# Side-chain substitutions in a minibinder against Ribonuclease 3

A surface rich in alanine, glycine and serine offers a binder few large side chains to grip, and the charged groups among them are costly to bury without a partner. This was the problem posed by a largely helical site on Ribonuclease 3 from Sphingomonadales.

Target sequence: MSDTLDTGALADIIGCTPDDVALYDLALTHGSTGRADYQRLEFLGDRVLGLVIASELYTRFPTASEGEMSSRLHVLASGATCAAIAQRLDLTALIRFGAQARNDGGRYSDNIAADAIEALIGALYLDKGADTARQFILTHWNEMIDGQQAAPKHPKAALQEWALARKRRPPEYEIVSREGPDHAPRFRVAVSVGKLARAEAEGASKQAAETAAAAALLAELEGMKE

Starting minibinder, 87 residues: MIRPGESEEEYRARKERFERLFYIMARFAGGAIQLIEAGAPEEEVERLLRETFEEVRRVLTPEEYAIYRQFLEAIVAELKELIARRR

The predicted pose of the binder on its target:
């Protein structure tokens, strides 16, 4: 294995010319080498990543509660997300491993890739400053942040968000009736938001009826101008 | 970077698989957060997870799938724990 970091490949990944190459060499050194390794830079990079993502969540999800922002941040800064991004960048190709880790597939380990990209962020922060680190993070995390909105919105969640955005109480659900034989019941559920917004729906279970009622009420509410 | 024994075609296919995986993971995370935050029944969260496993299985090799299946399961477990601590 070469002991020399491929600074051309590094520059392609980080999108700029490194100033202090030794920082990146450290960021890309796994503990299996027995040398100083990326762990301290990973600690720093984790905090830089968290700050940048939290700031973006605040801006892009203005109706999200603190709890929802916390859940989104947890996923976006997770090892799974970091590993996927590191894989897209082929970052593991630059990581220096000890012989045992390399033979056991360490070069392609997603856990090590996740650690390394955070360490790389730490190195970038120290070498080029906060704004450069932020731009690197946004370049590679932007699709994941936006993609969290690509999921079909669950009707109960959408109705709750609608109410929150207008500073109203949460939706309230009540069972209106239960009919049919015990082995094939039909539930009728009503949902309301405030005193005049109400819809009803049926379903084979209480939850199915609630979901249908939420969808019906949301459709009525979104058909009206504010 | 091309791996030992990997052709250029295989390398490009691997890159494409991970681009598709990235989108699937993002959409899954958004859906899981929405359901768990809304207090949806466990059955709905499990259905989303199973549907996501099927999507990922169609995209990844069996070896890659085994790894990322564990990641998806961990995300759900961690979200449930995080949200439960707030309540």
């Amino acid at each position: 294995m070469s002991d020399t970091l491929d600074t051309g490949a590094l520059a392609d990944i980080i999108g700029c010319t490194p100033d202090d190459v030794a920082l990146y060499d450290l960021a890309l050194t796994h503990g299996s080498t027995g040398r100083a390794d990326y762990q301290r830079l990973e600690f720093l990079g984790d905090r830089v990543l968290g700050l940048v993502i939290a700031s973006e969540l605040y801006t892009r999800f203005p109706t999200a509660s603190e709890g929802e922002m916390s859940s989104r941040l947890h996923v976006l800064a997770s090892g799974a997300t970091c590993a996927a991004i590191a894989q897209r960048l082929d970052l593991t190709a630059l990581i220096r491993f000890g012989a045992q880790a390399r033979n056991d597939g360490g070069r392609y380990s997603d856990n090590i890739a996740a650690d390394a990209i955070e360490a790389l962020i730490g190195a970038l922060y120290l070498d080029k400053g906060a704004d450069t680190a932020r731009q690197f993070i946004l370049t590679h995390w932007n699709e994941m942040i936006d993609g969290q909105q690509a999921a079909p919105k669950h009707p109960k969640a959408a109705l709750q968000e609608w109410a929150l955005a207008r500073k109203r109480r949460p939706p309230e659900y009540e069972i209106v009736s239960r009919e049919g034989p015990d082995h094939a019941p039909r539930f009728r559920v009503a949902v309301s938001v405030g005193k005049l917004a109400r819809a009803e729906a049926e379903g084979a279970s209480k939850q199915a009826a609630e979901t249908a009622a939420a969808a019906a009420l949301l459709a009525e509410l979104e058909g009206m101008k504010e | 970077m091309i791996r030992p024994g990997e052709s250029e075609e295989e390398y490009r296919a691997r890159k494409e698989r991970f681009e598709r995986l990235f989108y699937i993971m993002a959409r899954f995370a958004g859906g899981a957060i929405q359901l768990i935050e809304a207090g949806a029944p466990e059955e709905e969260v499990e259905r989303l997870l199973r549907e996501t496993f099927e999507e990922v299985r169609r995209v990844l090799t069996p070896e890659e799938y085994a790894i990322y299946r564990q990641f998806l399961e961990a995300i759900v477990a961690e979200l449930k724990e995080l949200i439960a601590r707030r309540r």

Binder helices 1 and 3 formed most of the starting interface. On helix 1, F22 lay against target A84, I85, R88, E143 and M144, while on helix 3, F71 met target A80 and D110.

Every structure here, and every gain, loss or lack of change, was estimated by computation rather than measured. Each step was compared with its parent, the best design up to that point.

## Step 1: Q70R

With Q70R in helix 3, the design was predicted to bind better. The glutamine had made no lasting contact, whereas the longer, positively charged arginine formed a salt bridge with target D110. That pairing probably explained the gain, although binder R3 also acquired a salt bridge, with target D90. This variant became the parent.

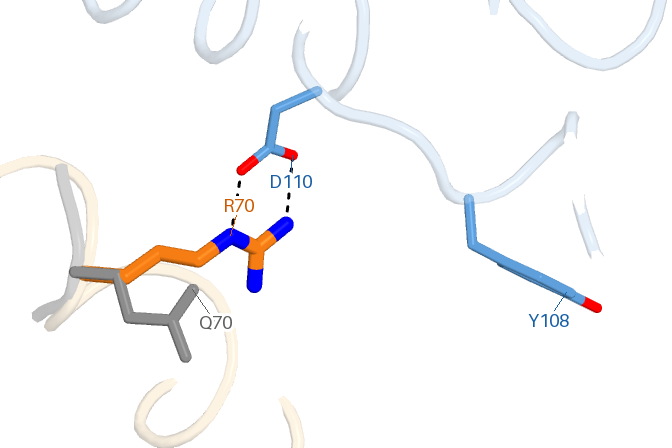
Q70R near target Y108 and D110, with the old side chain gray, the new one orange and target residues blue. In every panel, a dashed line is a polar contact in that particular model; the description keeps to bonds found in a majority of the models.

## Step 2: R3Y

R3Y, in the binder's N-terminal loop, was predicted to bind worse and was dropped. Tyrosine hydrogen-bonded to target Q87 and T92 and touched A93, but the arginine's salt bridge with target D90 was gone, and binder Y23 lost contact with target G147 and A150. The new neutral contacts apparently did not repay those losses.

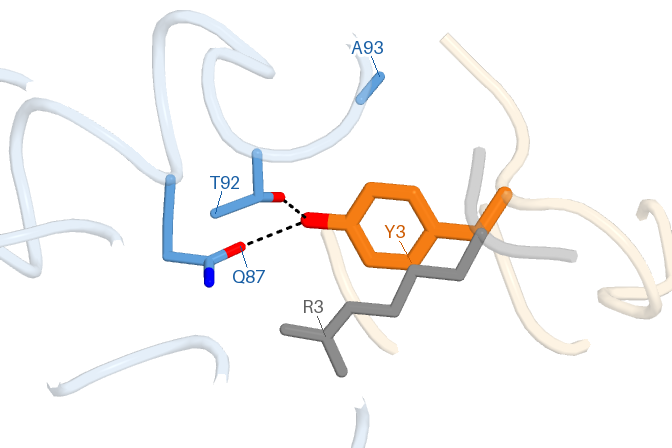
R3Y with target Q87, T92 and A93.

## Step 3: R27F

The helix 1 substitution R27F left predicted binding about the same, so the parent stood. Arginine had rested against target A151 and P152, and phenylalanine covered both along with A150. This nonpolar patch seemed to accept an aromatic ring as readily as the hydrocarbon stem of arginine.

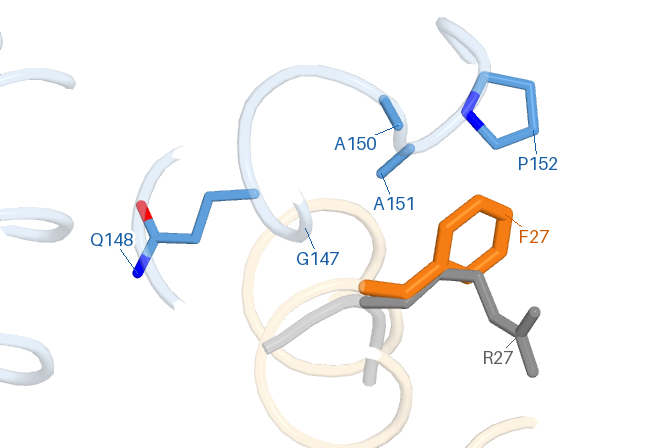
R27F beside target G147, Q148, A150, A151 and P152.

## Step 4: A26I, R70K and L82W

The variant combining A26I, R70K and L82W was predicted to bind far worse and was discarded. In the parent, A26 had sat against target M144 and G147, R70 had paired with target D110, and L82 had touched target S71 and H74. The variant could not be placed reliably on the target, so its contacts were unknown. Crowding by isoleucine or tryptophan was plausible, as was a poorer reach by lysine, but no single substitution could be blamed.

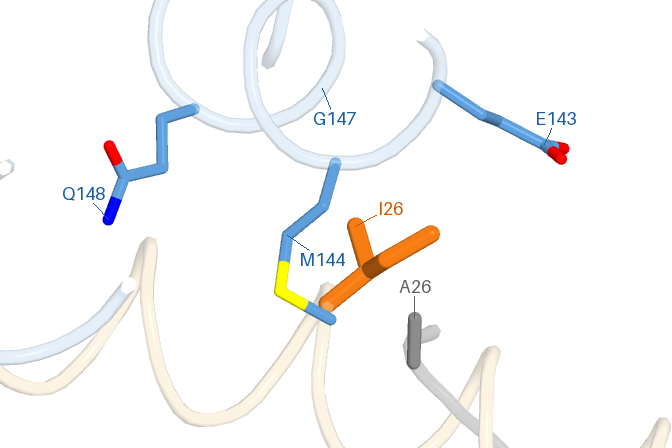
A26I with target E143, M144, G147 and Q148.

## Step 5: L79H

Carrying L79H in helix 3, the design was predicted to bind worse, and leucine stayed. Both side chains touched target V75, but with histidine present, binder L82 lost its contact with target S71. The polar imidazole ring was probably a poor neighbour for the methyl groups of valine.

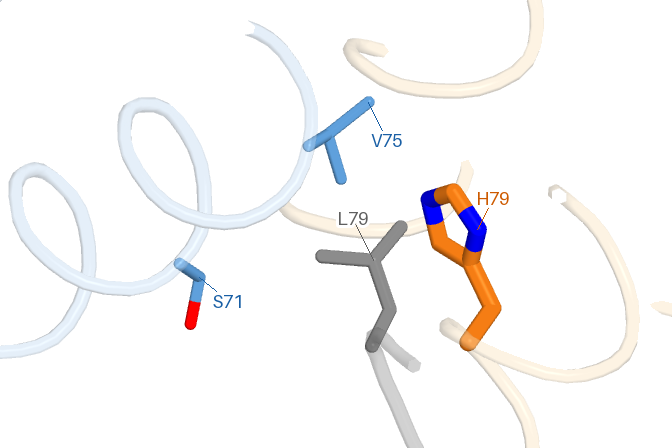
L79H near target S71 and V75.

## Step 6: E78T

E78T made little difference to predicted binding and was not kept. On helix 3, the glutamate had only grazed target H74, S78 and A80. Threonine settled against target H74 and V75, while binder R70 lost some packing against target D110, so a small gain may have offset a small loss.

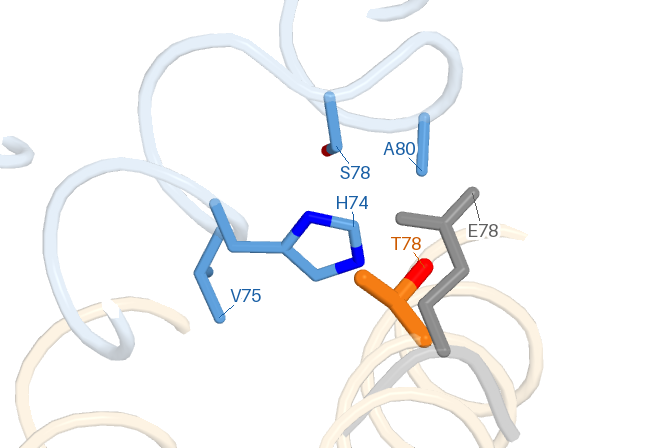
E78T among target H74, V75, S78 and A80.

## Step 7: T52S, L82H and R86M

Together, T52S, L82H and R86M gave a design that was predicted to bind better, and all three were carried forward. Position 52, on helix 2, had no persistent target contact with either side chain. On helix 3, H82 preserved the leucine's packing against target S71 and H74 and added a hydrogen bond to S71. M86 gave up the arginine's hydrogen bond to the backbone of target G67 and only brushed the surface.

Elsewhere on that helix, binder A74 and E78 gained contacts, which suggested a subtly different fit. The credit could not be divided among the three substitutions.

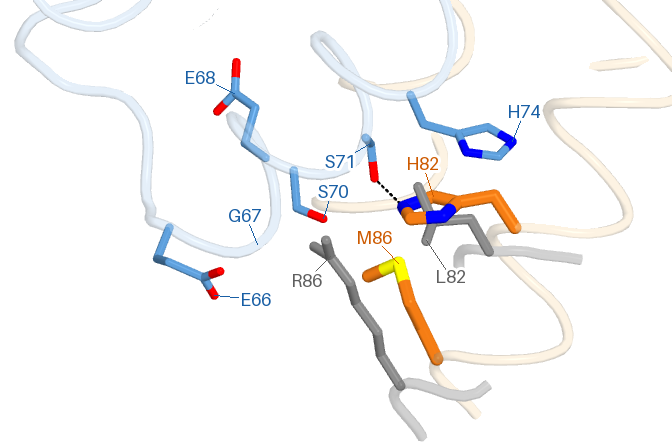
L82H and R86M alongside target E66, G67, E68, S70, S71 and H74.

## Step 8: A26G

The A26G variant was predicted to bind better and became the parent. On helix 1, alanine had contacted target M144, G147 and Q148, whereas glycine made a backbone-to-backbone hydrogen bond with Q148. Glycine usually costs a helix some stability, but here removing the methyl group probably let the two main chains approach. Such a tight fit was also consistent with the result for the variant containing A26I, although it did not prove the cause.

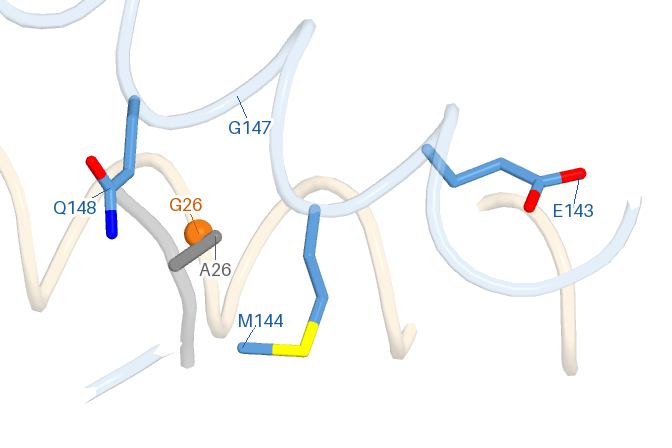
A26G facing target E143, M144, G147 and Q148.

## Step 9: H82L

Restoring leucine through H82L left predicted binding essentially unchanged, and the parent kept histidine. In that parent, H82 hydrogen-bonded to target S70 and H74. Leucine lost those bonds but still lay against target S71 and H74. Surface hydrogen bonds compete with water, which may explain why these added little beyond packing.

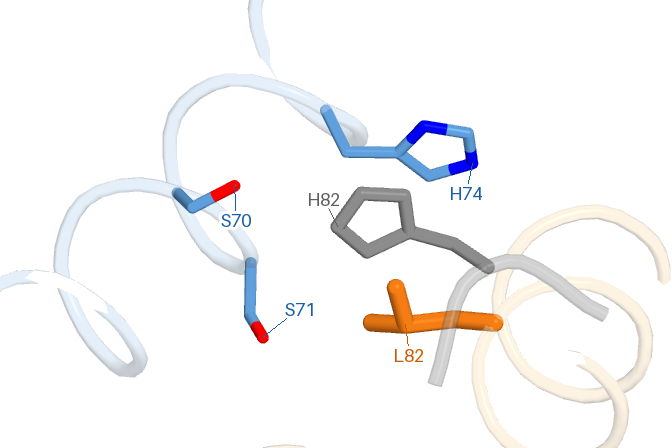
H82L with target S70, S71 and H74.

## Step 10: I67S

I67S, on helix 3, was predicted to bind about as well as the parent and was not adopted. Isoleucine had leaned on target Q87, and serine hydrogen-bonded to it instead, as did binder R70. Glutamine offers both methylene groups and an amide, so either kind of partner seemed to serve.

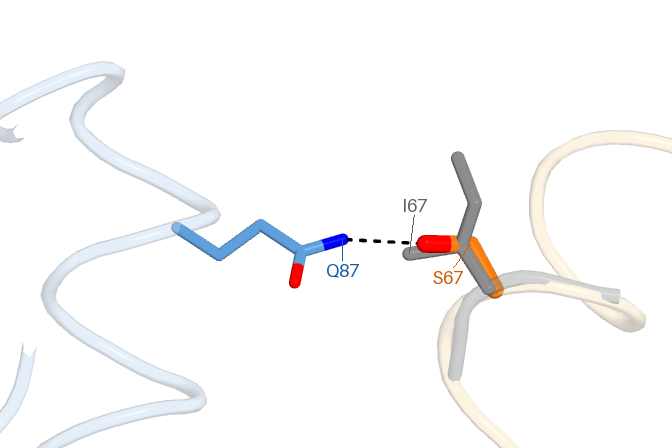
I67S beside target Q87.

## Step 11: L21M, I67S and V76L

No clear change in predicted binding followed from combining L21M, I67S and V76L, so the parent remained. S67 again replaced packing against target Q87 with a hydrogen bond. Binder positions 21, on helix 1, and 76, on helix 3, had no sustained contact with the target before or after, which probably left these conservative exchanges little to affect.

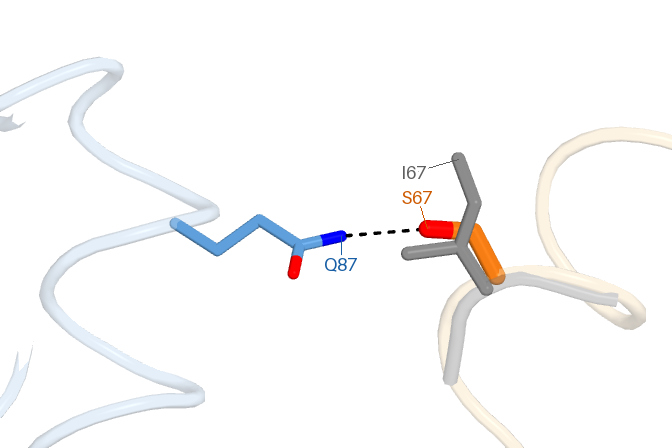
The I67S substitution of this combination, with target Q87.

## Step 12: Y23E

With Y23E in helix 1, predicted binding stayed level, and tyrosine was retained. It had spread over target D146, G147 and A150, whereas glutamate only skimmed target E143 and G147. Losing that packing and bringing a negative charge near acidic residues might have been costly. Binder M25 gained a contact with target M144, but the contacts did not clearly explain the tolerance.

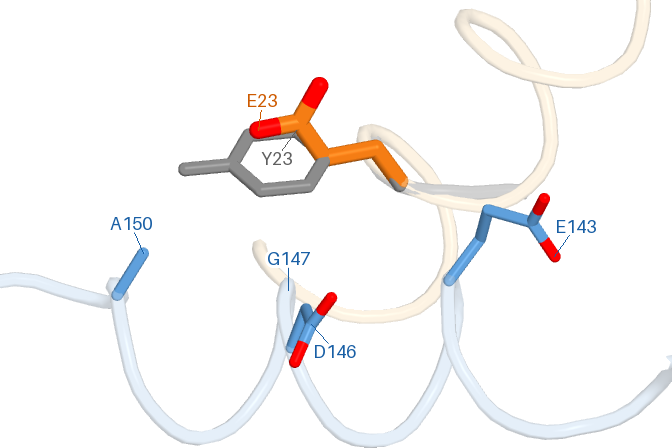
Y23E near target E143, D146, G147 and A150.

## Step 13: I67S, H82L and M86R

The combination of I67S, H82L and M86R was predicted to bind much like the parent and did not replace it. S67 scarcely reached target Q87, and positions 82 and 86 lost their hold on target G67, S70, S71 and H74. Meanwhile, binder R3 paired with target D90, and binder A38 gained contacts with target K156. The binder may have shifted, trading contacts at the end of helix 3 for others.

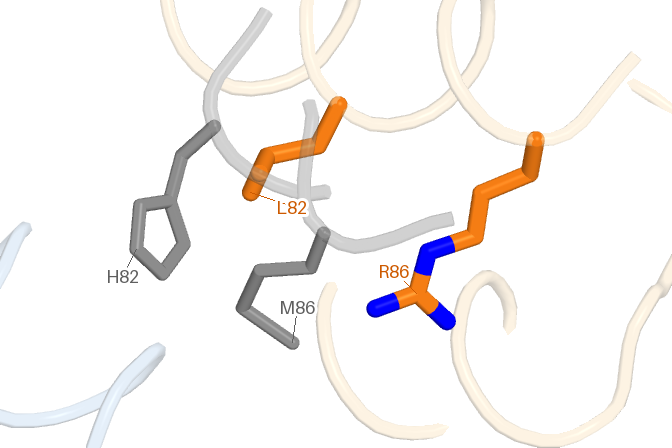
H82L and M86R, with no target residue near enough to be drawn.

## Step 14: Y68H

Y68H was about neutral for predicted binding and was set aside. On helix 3, tyrosine had touched target Q87 and hydrogen-bonded to the backbone of target R88, while the shorter histidine made no stable contact. New packing of binder F71 against target Q87 and of binder A74 against target A80 may have compensated.

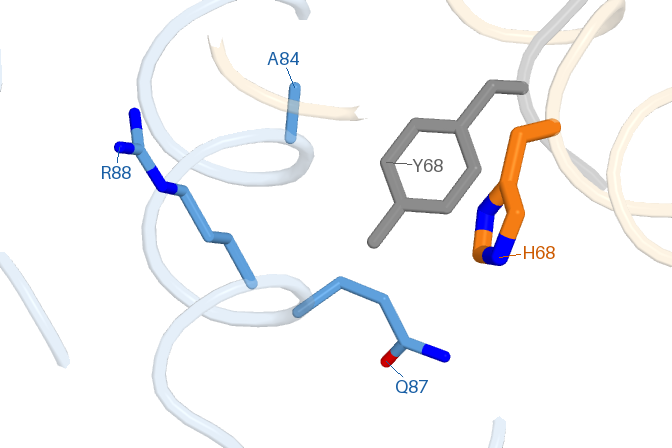
Y68H with target A84, Q87 and R88.

## Step 15: M86R

On its own, M86R was predicted to bind neither better nor worse, so methionine stayed. It had lain against target G67 and S70, whereas arginine touched G67 and hydrogen-bonded to its backbone and to target S71. Thus neither reversal, at binder position 82 or 86, had a clear cost once G26 was present. Since T52S was never tested alone, the source of the gain in step 7 remained unresolved.

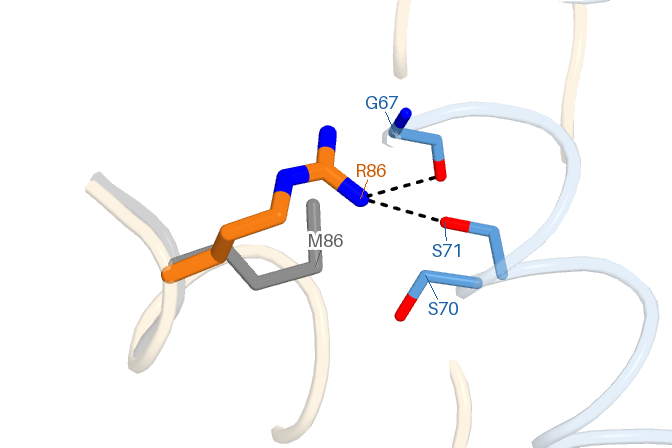
M86R next to target G67, S70 and S71.

## Step 16: L79A

Shortening a helix 3 side chain with L79A hardly altered predicted binding, and the parent was retained. Leucine had packed against target V75, which alanine only just reached. Set beside L79H, this suggested that the position tolerated a loss of nonpolar bulk more easily than the arrival of a polar ring.

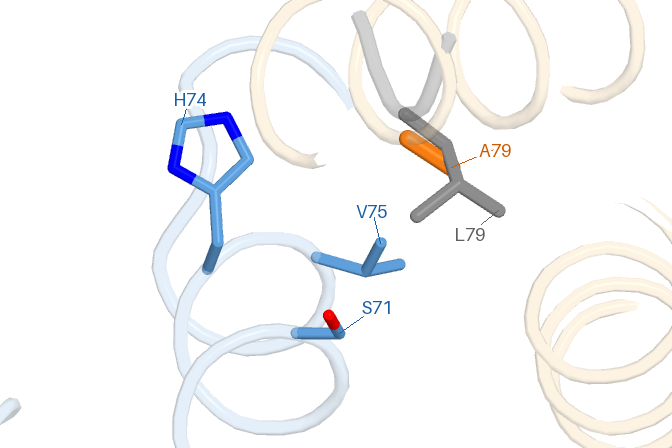
L79A opposite target S71, H74 and V75.

## The best design and what the target favored

The best design was the variant from step 8, carrying A26G, T52S, Q70R, L82H and R86M. It was predicted to bind far better than the start, with a confidently modelled interface.

Final sequence: MIRPGESEEEYRARKERFERLFYIMGRFAGGAIQLIEAGAPEEEVERLLRESFEEVRRVLTPEEYAIYRRFLEAIVAELKEHIARMR

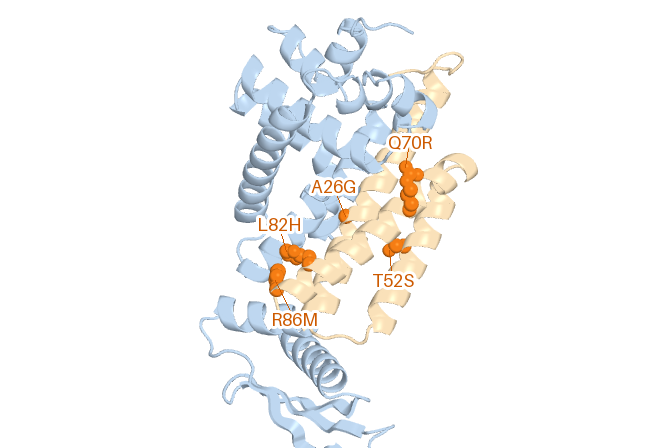
The final complex, with the target pale blue, the binder pale orange and side chains that differ from the start as orange spheres.

In this model, binder F22 covered target A84, I85, R88 and M144, and binder F71 covered target A80, A83, A84 and D110. Binder I33 and I75 added nonpolar packing, while binder Q34 hydrogen-bonded to the backbone of target P152 and H154. These residues appeared to carry much of the interface, although none was tested by substitution.

Around that core, the predictions favored glycine at binder position 26, close to the backbone of target Q148, and arginine at position 70, opposite target D110. They also favored a nonpolar side chain, leucine or alanine, at position 79 beside target V75. Binder positions 23, 27, 67, 68, 78 and 86 accepted the alternatives tried, and position 82 accepted histidine or leucine. The predictions argued against replacing binder R3 with tyrosine, placing histidine at position 79, or combining A26I, R70K and L82W.